# Reading a binding site on a cyclophilin-like protein

A tryptophan, with its broad indole ring, is the landmark of this site on a cyclophilin-like domain-containing protein from Acidaminobacter sp. Tyrosines and acidic residues share the surrounding surface, formed mostly by strands. All structures and binding effects described here come from computation, not measurement.

Target sequence: MIITAGSYNFTVTLEKNSSAEALKQYLANEPVTLSLDDYAGMEKVGDLGTTLPRNDTQITTISGDVILYLGDQFSIYYGKNSWNFTMLGHIDDVEHLEEALGKGSIEVTLSLN

Starting binder sequence: QKKIKFIFAKELKFFLKNLLNLFEFILEFLLEESKDPSDKKFFKLMMKRLEDMKEEFKKAGDDPEKLEQIYEKLINEMKALIKYLEEIQQ

Modelled complex:
């Protein structure tokens, strides 16, 4: 999966679970553009536009974690947070992630490889 | 985090219940008073997260580790609200 933020493209290695499989189906026909907001200085979060199956487990996030919360909240983490989350995947290379995400709200595009 | 170690889980549970109720009241007030659709969307997202914390609070019983985890998450949620409000006041 690719996350596009402005001129930046991030390759995401998706988790092997039913949530990630459903996300691939959601993206199968066309890319999806999301509006993400800053949340607590640790994540960019927005409504995915659909509800996916949950595979919640206790997770302490790291930068680059792609998280599903409550089945419909899509998050890109750049900070640490511990809760029951569904892991969707992880950004392979986080070197420019915070630069690409910037401050405030941002639009990102989710697409299959 | 080493902020609070409660010797008695019931005291933590009492304070946490009151904090959850207070945060709910604040979010309900903000949802009612907000005129900006984007702000309402953000407060609704926060309300869903609060509902999840309230469900976990019910399940926790007197378990001090679960109560402490919920407290830590609530503090982070309150920080998120404060940061958001500071940004829209610019």
């Amino acid at each position: 999966m690719i996350i596009t933020a402005g001129s930046y493209n991030f390759t995401v290695t998706l988790e092997k679970n039913s949530s990630a499989e459903a996300l691939k189906q959601y993206l199968a026909n066309e890319p999806v553009t999301l509006s993400l907001d800053d949340y607590a200085g640790m994540e960019k979060v927005g409504d995915l536009g659909t509800t996916l199956p949950r595979n919640d487990t206790q997770i302490t996030t790291i930068s680059g974690d792609v998280i599903l919360y409550l089945g419909d909240q899509f998050s890109i983490y750049y900070g640490k947070n511990s809760w029951n989350f569904t892991m969707l995947g992880h950004i392979d290379d986080v070197e420019h992630l915070e630069e690409a995400l910037g401050k405030g709200s941002i639009e990102v595009t989710l697409s299959l490889n | 985090q080493k902020k609070i170690k409660f010797i008695f889980a019931k005291e933590l549970k009492f304070f946490l219940k009151n904090l959850l109720n207070l945060f709910e009241f604040i979010l309900e007030f903000l949802l009612e008073e907000s005129k900006d659709p984007s702000d309402k969307k953000f407060f609704k997202l926060m309300m869903k997260r609060l509902e999840d914390m309230k469900e976990e609070f019910k399940k926790a019983g007197d378990d001090p580790e679960k109560l402490e985890q919920i407290y830590e998450k609530l503090i982070n949620e309150m920080k998120a609200l404060i940061k958001y409000l500071e940004e829209i006041q610019q």

The 90-residue minibinder faces the target with helices 2 and 3. Each design makes one change to the working design, the best so far, and is compared with it.

## 1. Met53Leu

Q: What happens when leucine replaces Met53 in the binder's helix 2?

A: The change is predicted to be neutral. Both side chains pack against target Trp83, suggesting that either hydrophobic shape serves. The binder shifts, trading some contacts elsewhere, and Met53 stays.

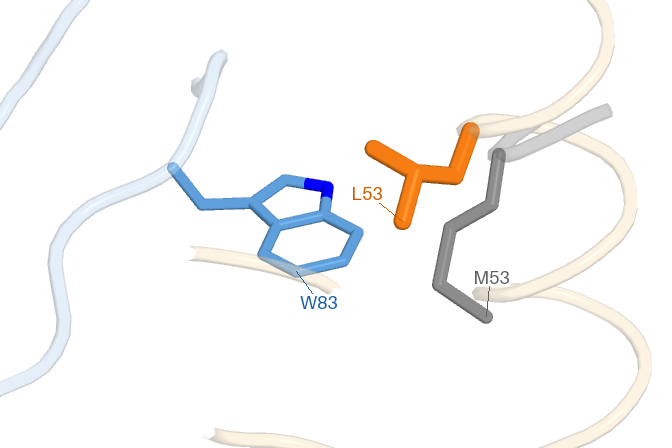
Met53Leu beside target Trp83, with the old side chain gray, the new one orange and target residues blue. Dashes in these pictures mark polar contacts in a single prediction; the text goes by what most predictions agree on, which may be fewer bonds.

## 2. Lys48Thr

Q: How does threonine fare in place of binder Lys48, also in helix 2?

A: This design is predicted to be neutral. A salt bridge to target Asp72 gives way to a hydrogen bond with target Gln73, perhaps an even exchange. Lys48 is retained.

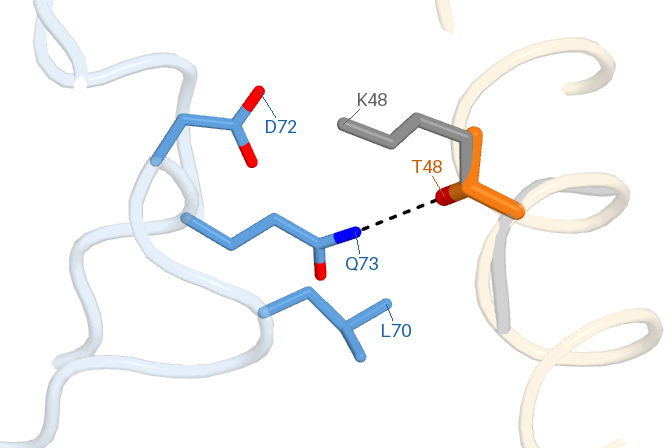
Lys48Thr with target Leu70, Asp72 and Gln73.

## 3. Leu45Glu

Q: What does a negative charge do at binder position 45 in helix 2?

A: Glutamate is predicted to be strongly deleterious. Leucine rests on target Tyr39 and Gln73, whereas glutamate finds no lasting partner. Nearby target acids, including Asp37, probably repel it. Leu45 stays.

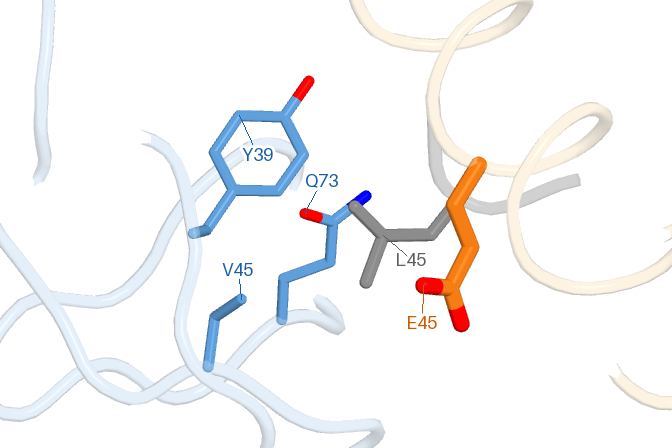
Leu45Glu with target Tyr39, Val45 and Gln73.

## 4. Met46Leu

Q: And if the next binder residue, Met46, becomes leucine?

A: The swap is predicted to be deleterious, so Met46 remains. Both residues pack on target Tyr39, leaving the contacts with no explanation to offer. Unbranched methionine may simply fit the ring better.

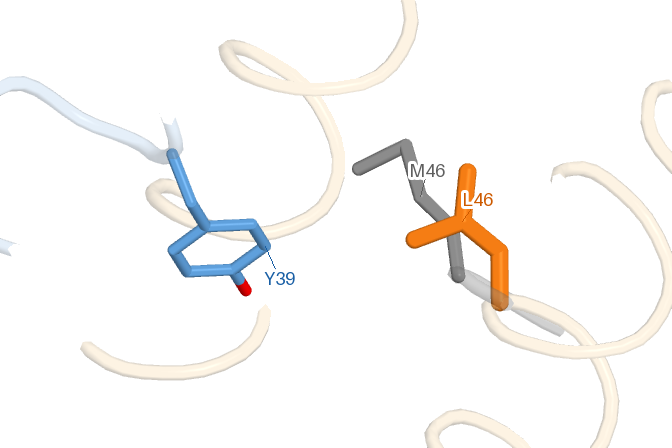
Met46Leu beside target Tyr39.

## 5. Leu45Asn

Q: How does uncharged, polar asparagine compare with binder Leu45?

A: It is predicted to be deleterious, though less so than glutamate. Asparagine leaves target Tyr39 and only grazes target Gln73. Lost packing seems costly even without a negative charge, and Leu45 is kept.

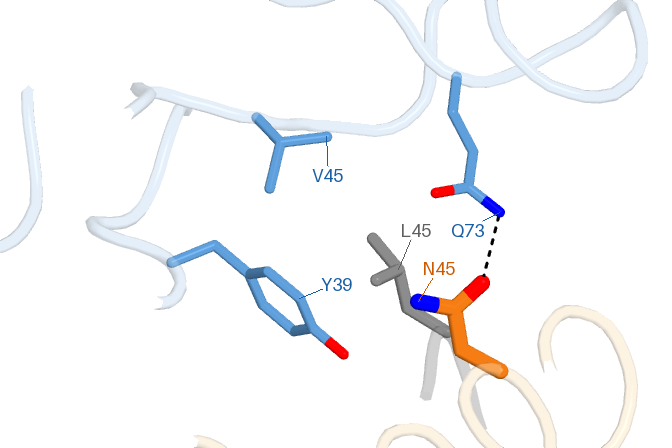
Leu45Asn with target Tyr39, Val45 and Gln73.

## 6. Leu45Arg

Q: What does a positive charge do at the same binder position?

A: Arginine is predicted to be beneficial and joins the working design. It keeps the packing on target Tyr39, forms a salt bridge with target Asp37, and both packs on target Val45 and hydrogen-bonds to its backbone. A long stem with a charged tip appears to suit this aromatic, acidic patch.

The binder also shifts: its Lys41 pairs with target Asp37, while its Lys48 lets go of target Asp72. Binder Phe42 loses touch with target Asp37, as it does with glutamate and asparagine, so that loss cannot explain their different outcomes.

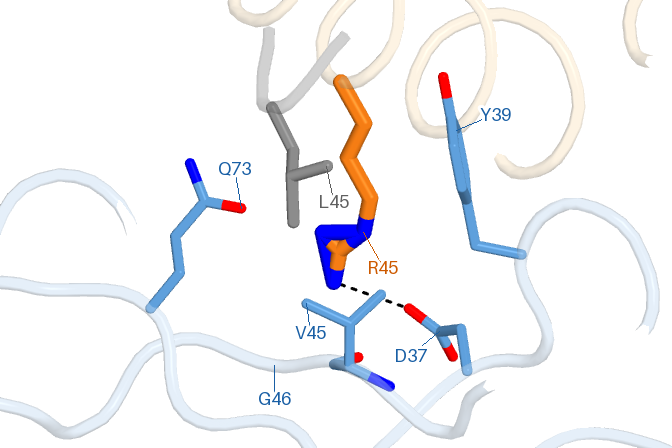
Leu45Arg with target Asp37, Tyr39, Val45, Gly46 and Gln73.

## 7. Ala80Gly

Q: What follows from removing the methyl group of Ala80 in the binder's helix 3?

A: Its removal is predicted to be deleterious. Alanine sits against target Ala40, which glycine hardly reaches. Glycine also tends to destabilize helices, which may add to the cost. Ala80 stays.

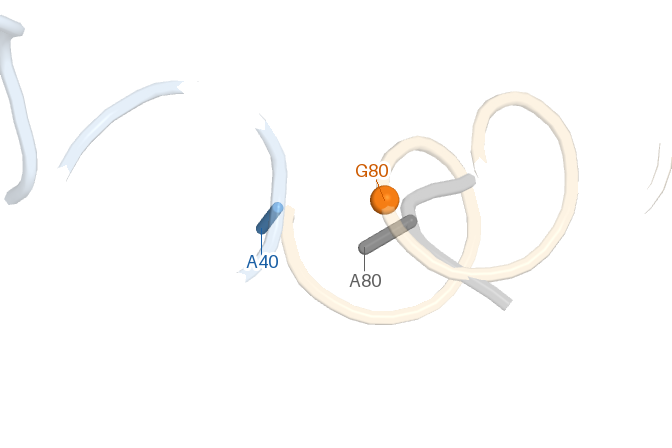
Ala80Gly beside target Ala40.

## 8. Ile70Val

Q: What about shortening binder Ile70, in helix 3, to valine?

A: This change is predicted to be beneficial and is carried forward. Isoleucine has no stable target contact in the working design, but valine packs on target Trp83. Binder Glu56 also meets that ring as binder Arg49 and Glu77 leave it, and binder Lys48 regains target Asp72. The smaller side chain may let the helices settle differently around the tryptophan.

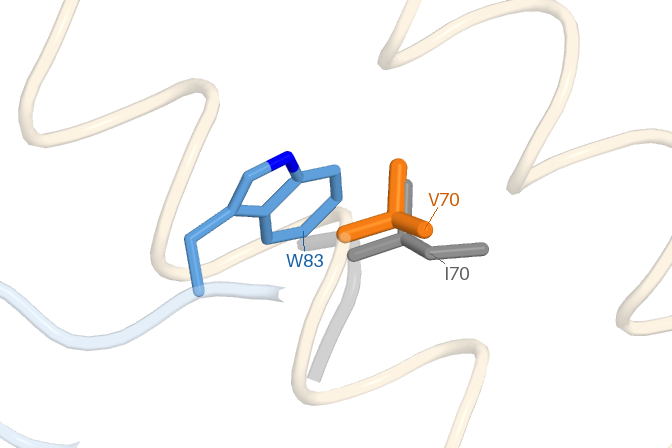
Ile70Val beside target Trp83.

## 9. Asp52Phe

Q: How does an aromatic ring do in place of Asp52 in the binder's helix 2?

A: Phenylalanine is predicted to be deleterious. Aspartate hydrogen-bonds to target Tyr69 and Trp83 and packs on target Tyr69 and Leu70. The ring touches all of these, plus target Asn84, but cannot make those hydrogen bonds. Broader packing apparently fails to compensate, so Asp52 remains.

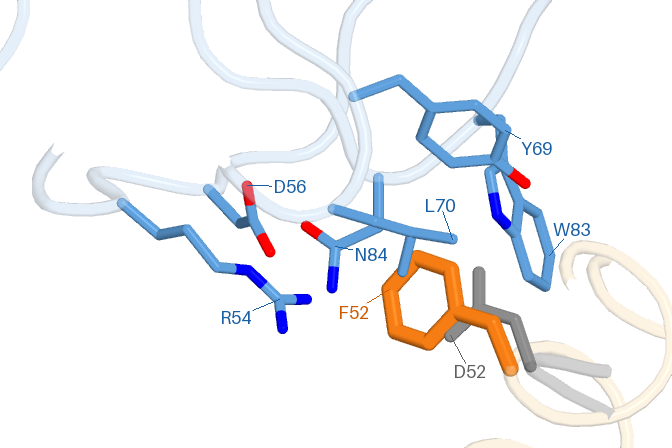
Asp52Phe with target Arg54, Asp56, Tyr69, Leu70, Trp83 and Asn84.

## 10. Glu56Asp

Q: What if binder Glu56, in helix 2, keeps its charge but loses a methylene?

A: The shorter acid is predicted to be deleterious. It preserves a hydrogen bond to target Asn84 but no longer packs on target Trp83. Binder Val70 also leaves that ring, and binder Lys48 loses its salt bridge. Length seems to matter here, and Glu56 is kept.

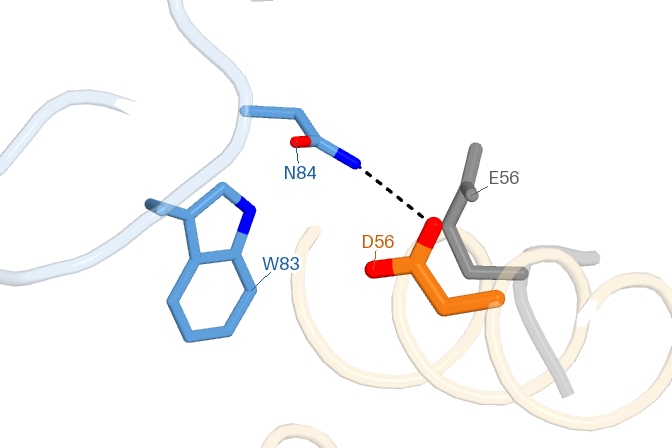
Glu56Asp with target Trp83 and Asn84.

## 11. Asp52Ile

Q: How does branched, aliphatic isoleucine compare with binder Asp52?

A: This design is predicted to be strongly deleterious. The binder has no reliable modelled placement, so new contacts cannot be read. Like phenylalanine, isoleucine lacks the oxygens that bond to target Tyr69 and Trp83, a plausible part of the penalty. Asp52 stays.

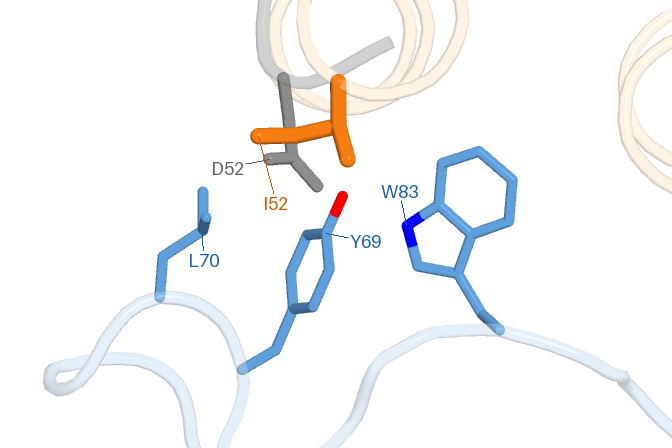
Asp52Ile with target Tyr69, Leu70 and Trp83.

## 12. Lys83Arg

Q: What happens when binder Lys83, late in helix 3, becomes arginine?

A: The exchange is predicted to be neutral. Lysine just brushes target Gly41, while arginine packs on target Ala40 and hydrogen-bonds to its backbone. These added loop contacts bring no clear gain, and Lys83 remains.

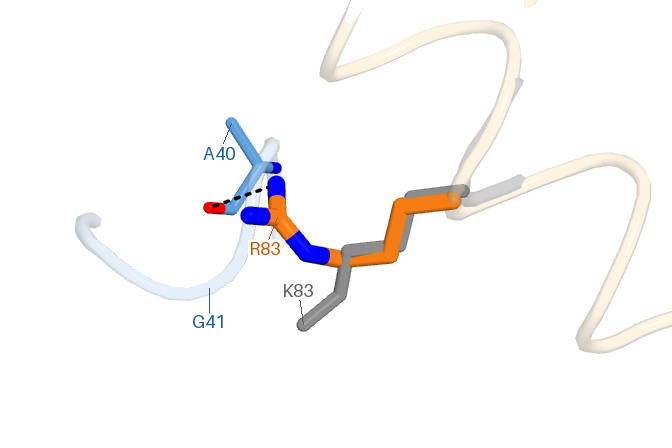
Lys83Arg with target Ala40 and Gly41.

## 13. Ala80Gly

Q: How does glycine at binder position 80 fare now that Val70 is present?

A: Again it is predicted to be deleterious. Packing on target Ala40 fades as before, and although binder Arg49 gains a hydrogen bond to target Gln73 and binder Lys83 settles on target Gly41, neither appears to make up for it. Ala80 is retained.

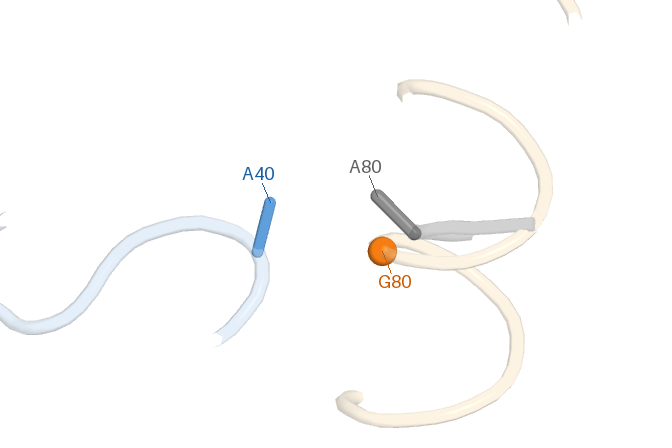
Ala80Gly next to target Ala40.

## 14. Lys41Pro

Q: What does proline do in place of Lys41 in the binder's helix 2?

A: Proline is predicted to be strongly deleterious. The salt bridge to target Asp37 disappears, and proline makes no steady contact of its own. Lacking a backbone NH, it may also distort the helix. Binder Gln69 picks up target Gln58 and Trp83, but the design is set aside.

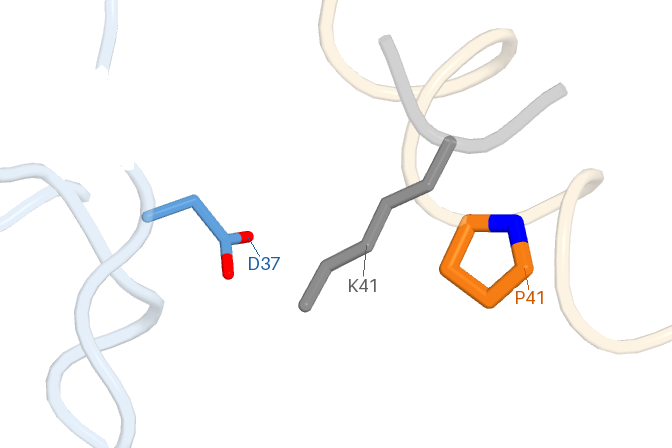
Lys41Pro beside target Asp37.

## 15. Asn76Tyr

Q: How does tyrosine compare with Asn76 in the binder's helix 3?

A: The change is predicted to be beneficial, and Tyr76 enters the working design. Asparagine has no lasting target contact. Tyrosine packs against target Tyr39, Ala40, Met42 and Asn81 and hydrogen-bonds to target Glu43, apparently filling unused space while satisfying its polar tip. On helix 2, binder Arg45 gains target Asp47 and Gln73, and binder Arg49 also bonds to that glutamine.

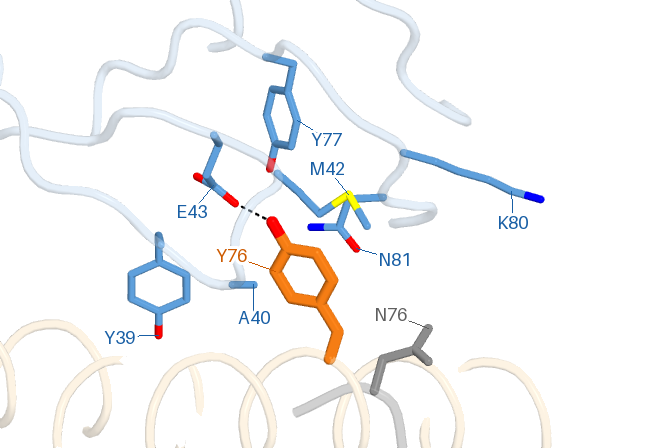
Asn76Tyr with target Tyr39, Ala40, Met42, Glu43, Tyr77, Lys80 and Asn81.

## 16. Ile82Val

Q: What comes of trimming binder Ile82, in helix 3, to valine?

A: The trim is predicted to be neutral. Neither residue steadily touches the target, and the binder seems to tolerate the missing carbon. Ile82 stays.

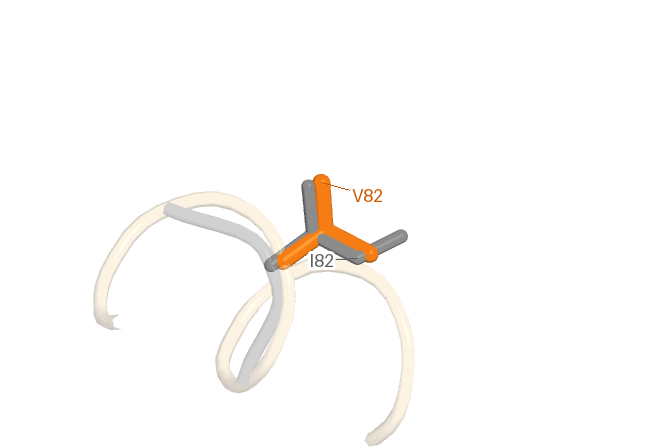
Ile82Val, with no target residue near enough to draw.

## 17. Arg49Lys

Q: What if lysine supplies the positive charge at binder position 49 in helix 2?

A: Lysine is predicted to be deleterious. It still packs on target Tyr39 and Tyr69 and adds a hydrogen bond to the former, but loses arginine's salt bridge to target Glu43 and hydrogen bond to target Gln73. The broad guanidinium group probably spans partners that one amine cannot. Arg49 remains.

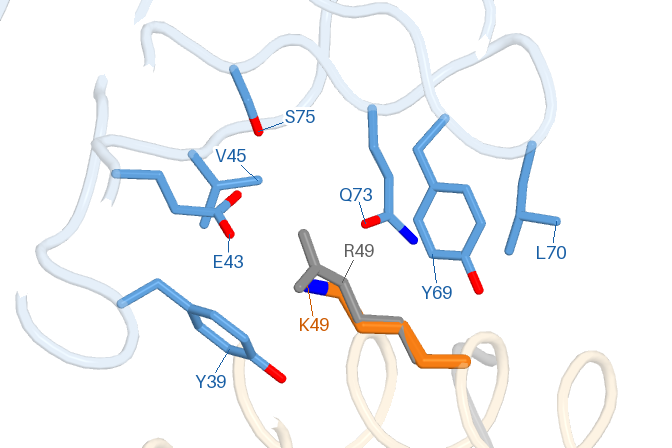
Arg49Lys with target Tyr39, Glu43, Val45, Tyr69, Leu70, Gln73 and Ser75.

## 18. Lys73Phe

Q: How does phenylalanine do in place of Lys73 in the binder's helix 3?

A: This design is predicted to be neutral. Both residues pack on target Tyr69 and Trp83, and phenylalanine also reaches target Asn81. Lysine's hydrocarbon stem may already supply the useful packing, and Lys73 is kept.

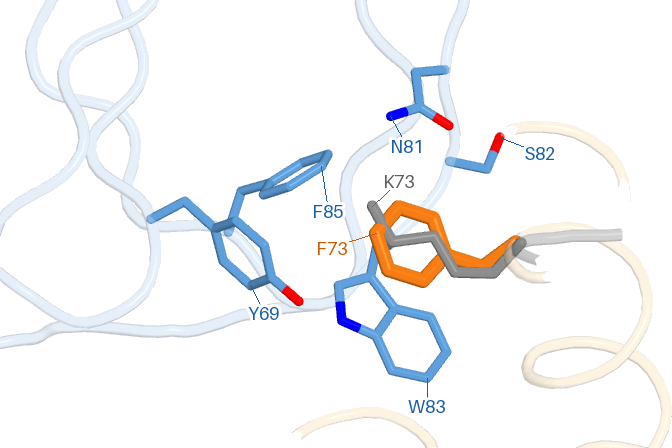
Lys73Phe with target Tyr69, Asn81, Ser82, Trp83 and Phe85.

## 19. Tyr76Leu

Q: What happens when leucine replaces binder Tyr76?

A: Leucine is predicted to be deleterious. Only the packing on target Met42 survives, and the hydrogen bond to target Glu43 is gone. Tyrosine's reach, ring and hydroxyl may all contribute, though this change cannot separate them. Tyr76 stays.

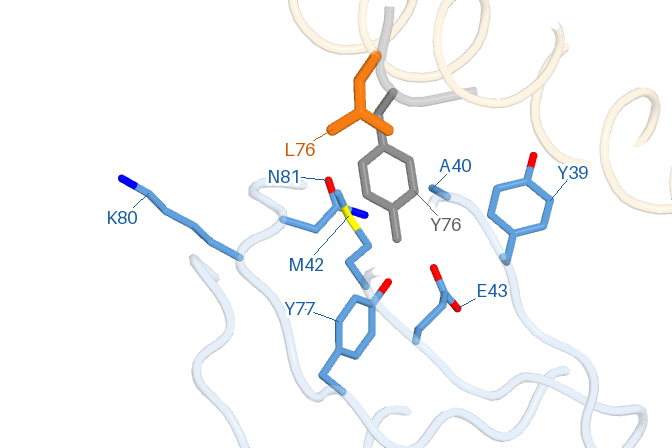
Tyr76Leu with target Tyr39, Ala40, Met42, Glu43, Tyr77, Lys80 and Asn81.

## What this target wants

The best design overall is design 15, which carries Leu45Arg, Ile70Val and Asn76Tyr. Its interface is modelled with confidence, and it is predicted to be a large improvement on the start.

Final binder sequence: QKKIKFIFAKELKFFLKNLLNLFEFILEFLLEESKDPSDKKFFKRMMKRLEDMKEEFKKAGDDPEKLEQVYEKLIYEMKALIKYLEEIQQ

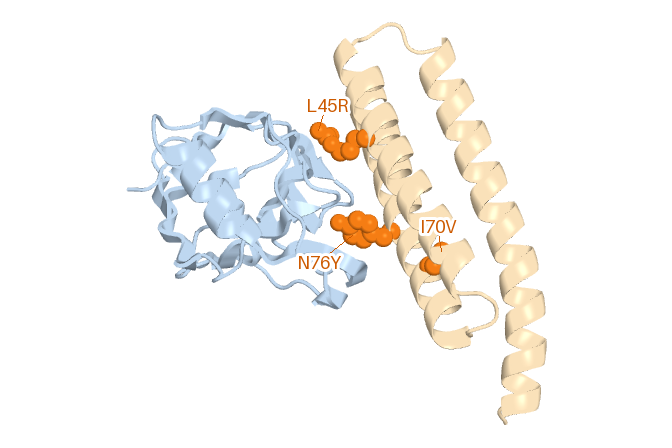
The final complex, with the target pale blue, the binder pale orange and the changed side chains as orange spheres.

Around target Tyr39, the predictions favor long side chains that combine packing with polar bonds: binder Arg45 reaching target Asp37 and Asp47, and binder Arg49 and Tyr76 reaching target Glu43. They also favor methionine at binder position 46 against Tyr39 itself, and alanine at 80 against target Ala40.

Around target Trp83, they favor a hydrogen-bonding aspartate at binder position 52, the length of glutamate at 56 and a compact valine at 70. Binder positions 48, 53, 73, 82 and 83 tolerate the alternatives tried.

The predictions argue against an acid or short amide at binder position 45, hydrophobic replacements at 52, lysine at 49, leucine at 46 or 76, aspartate at 56, proline at 41 and glycine at 80. Extra contacts alone do not ensure better predicted binding, especially when they cost the hydrogen bonds to the target's aromatic residues.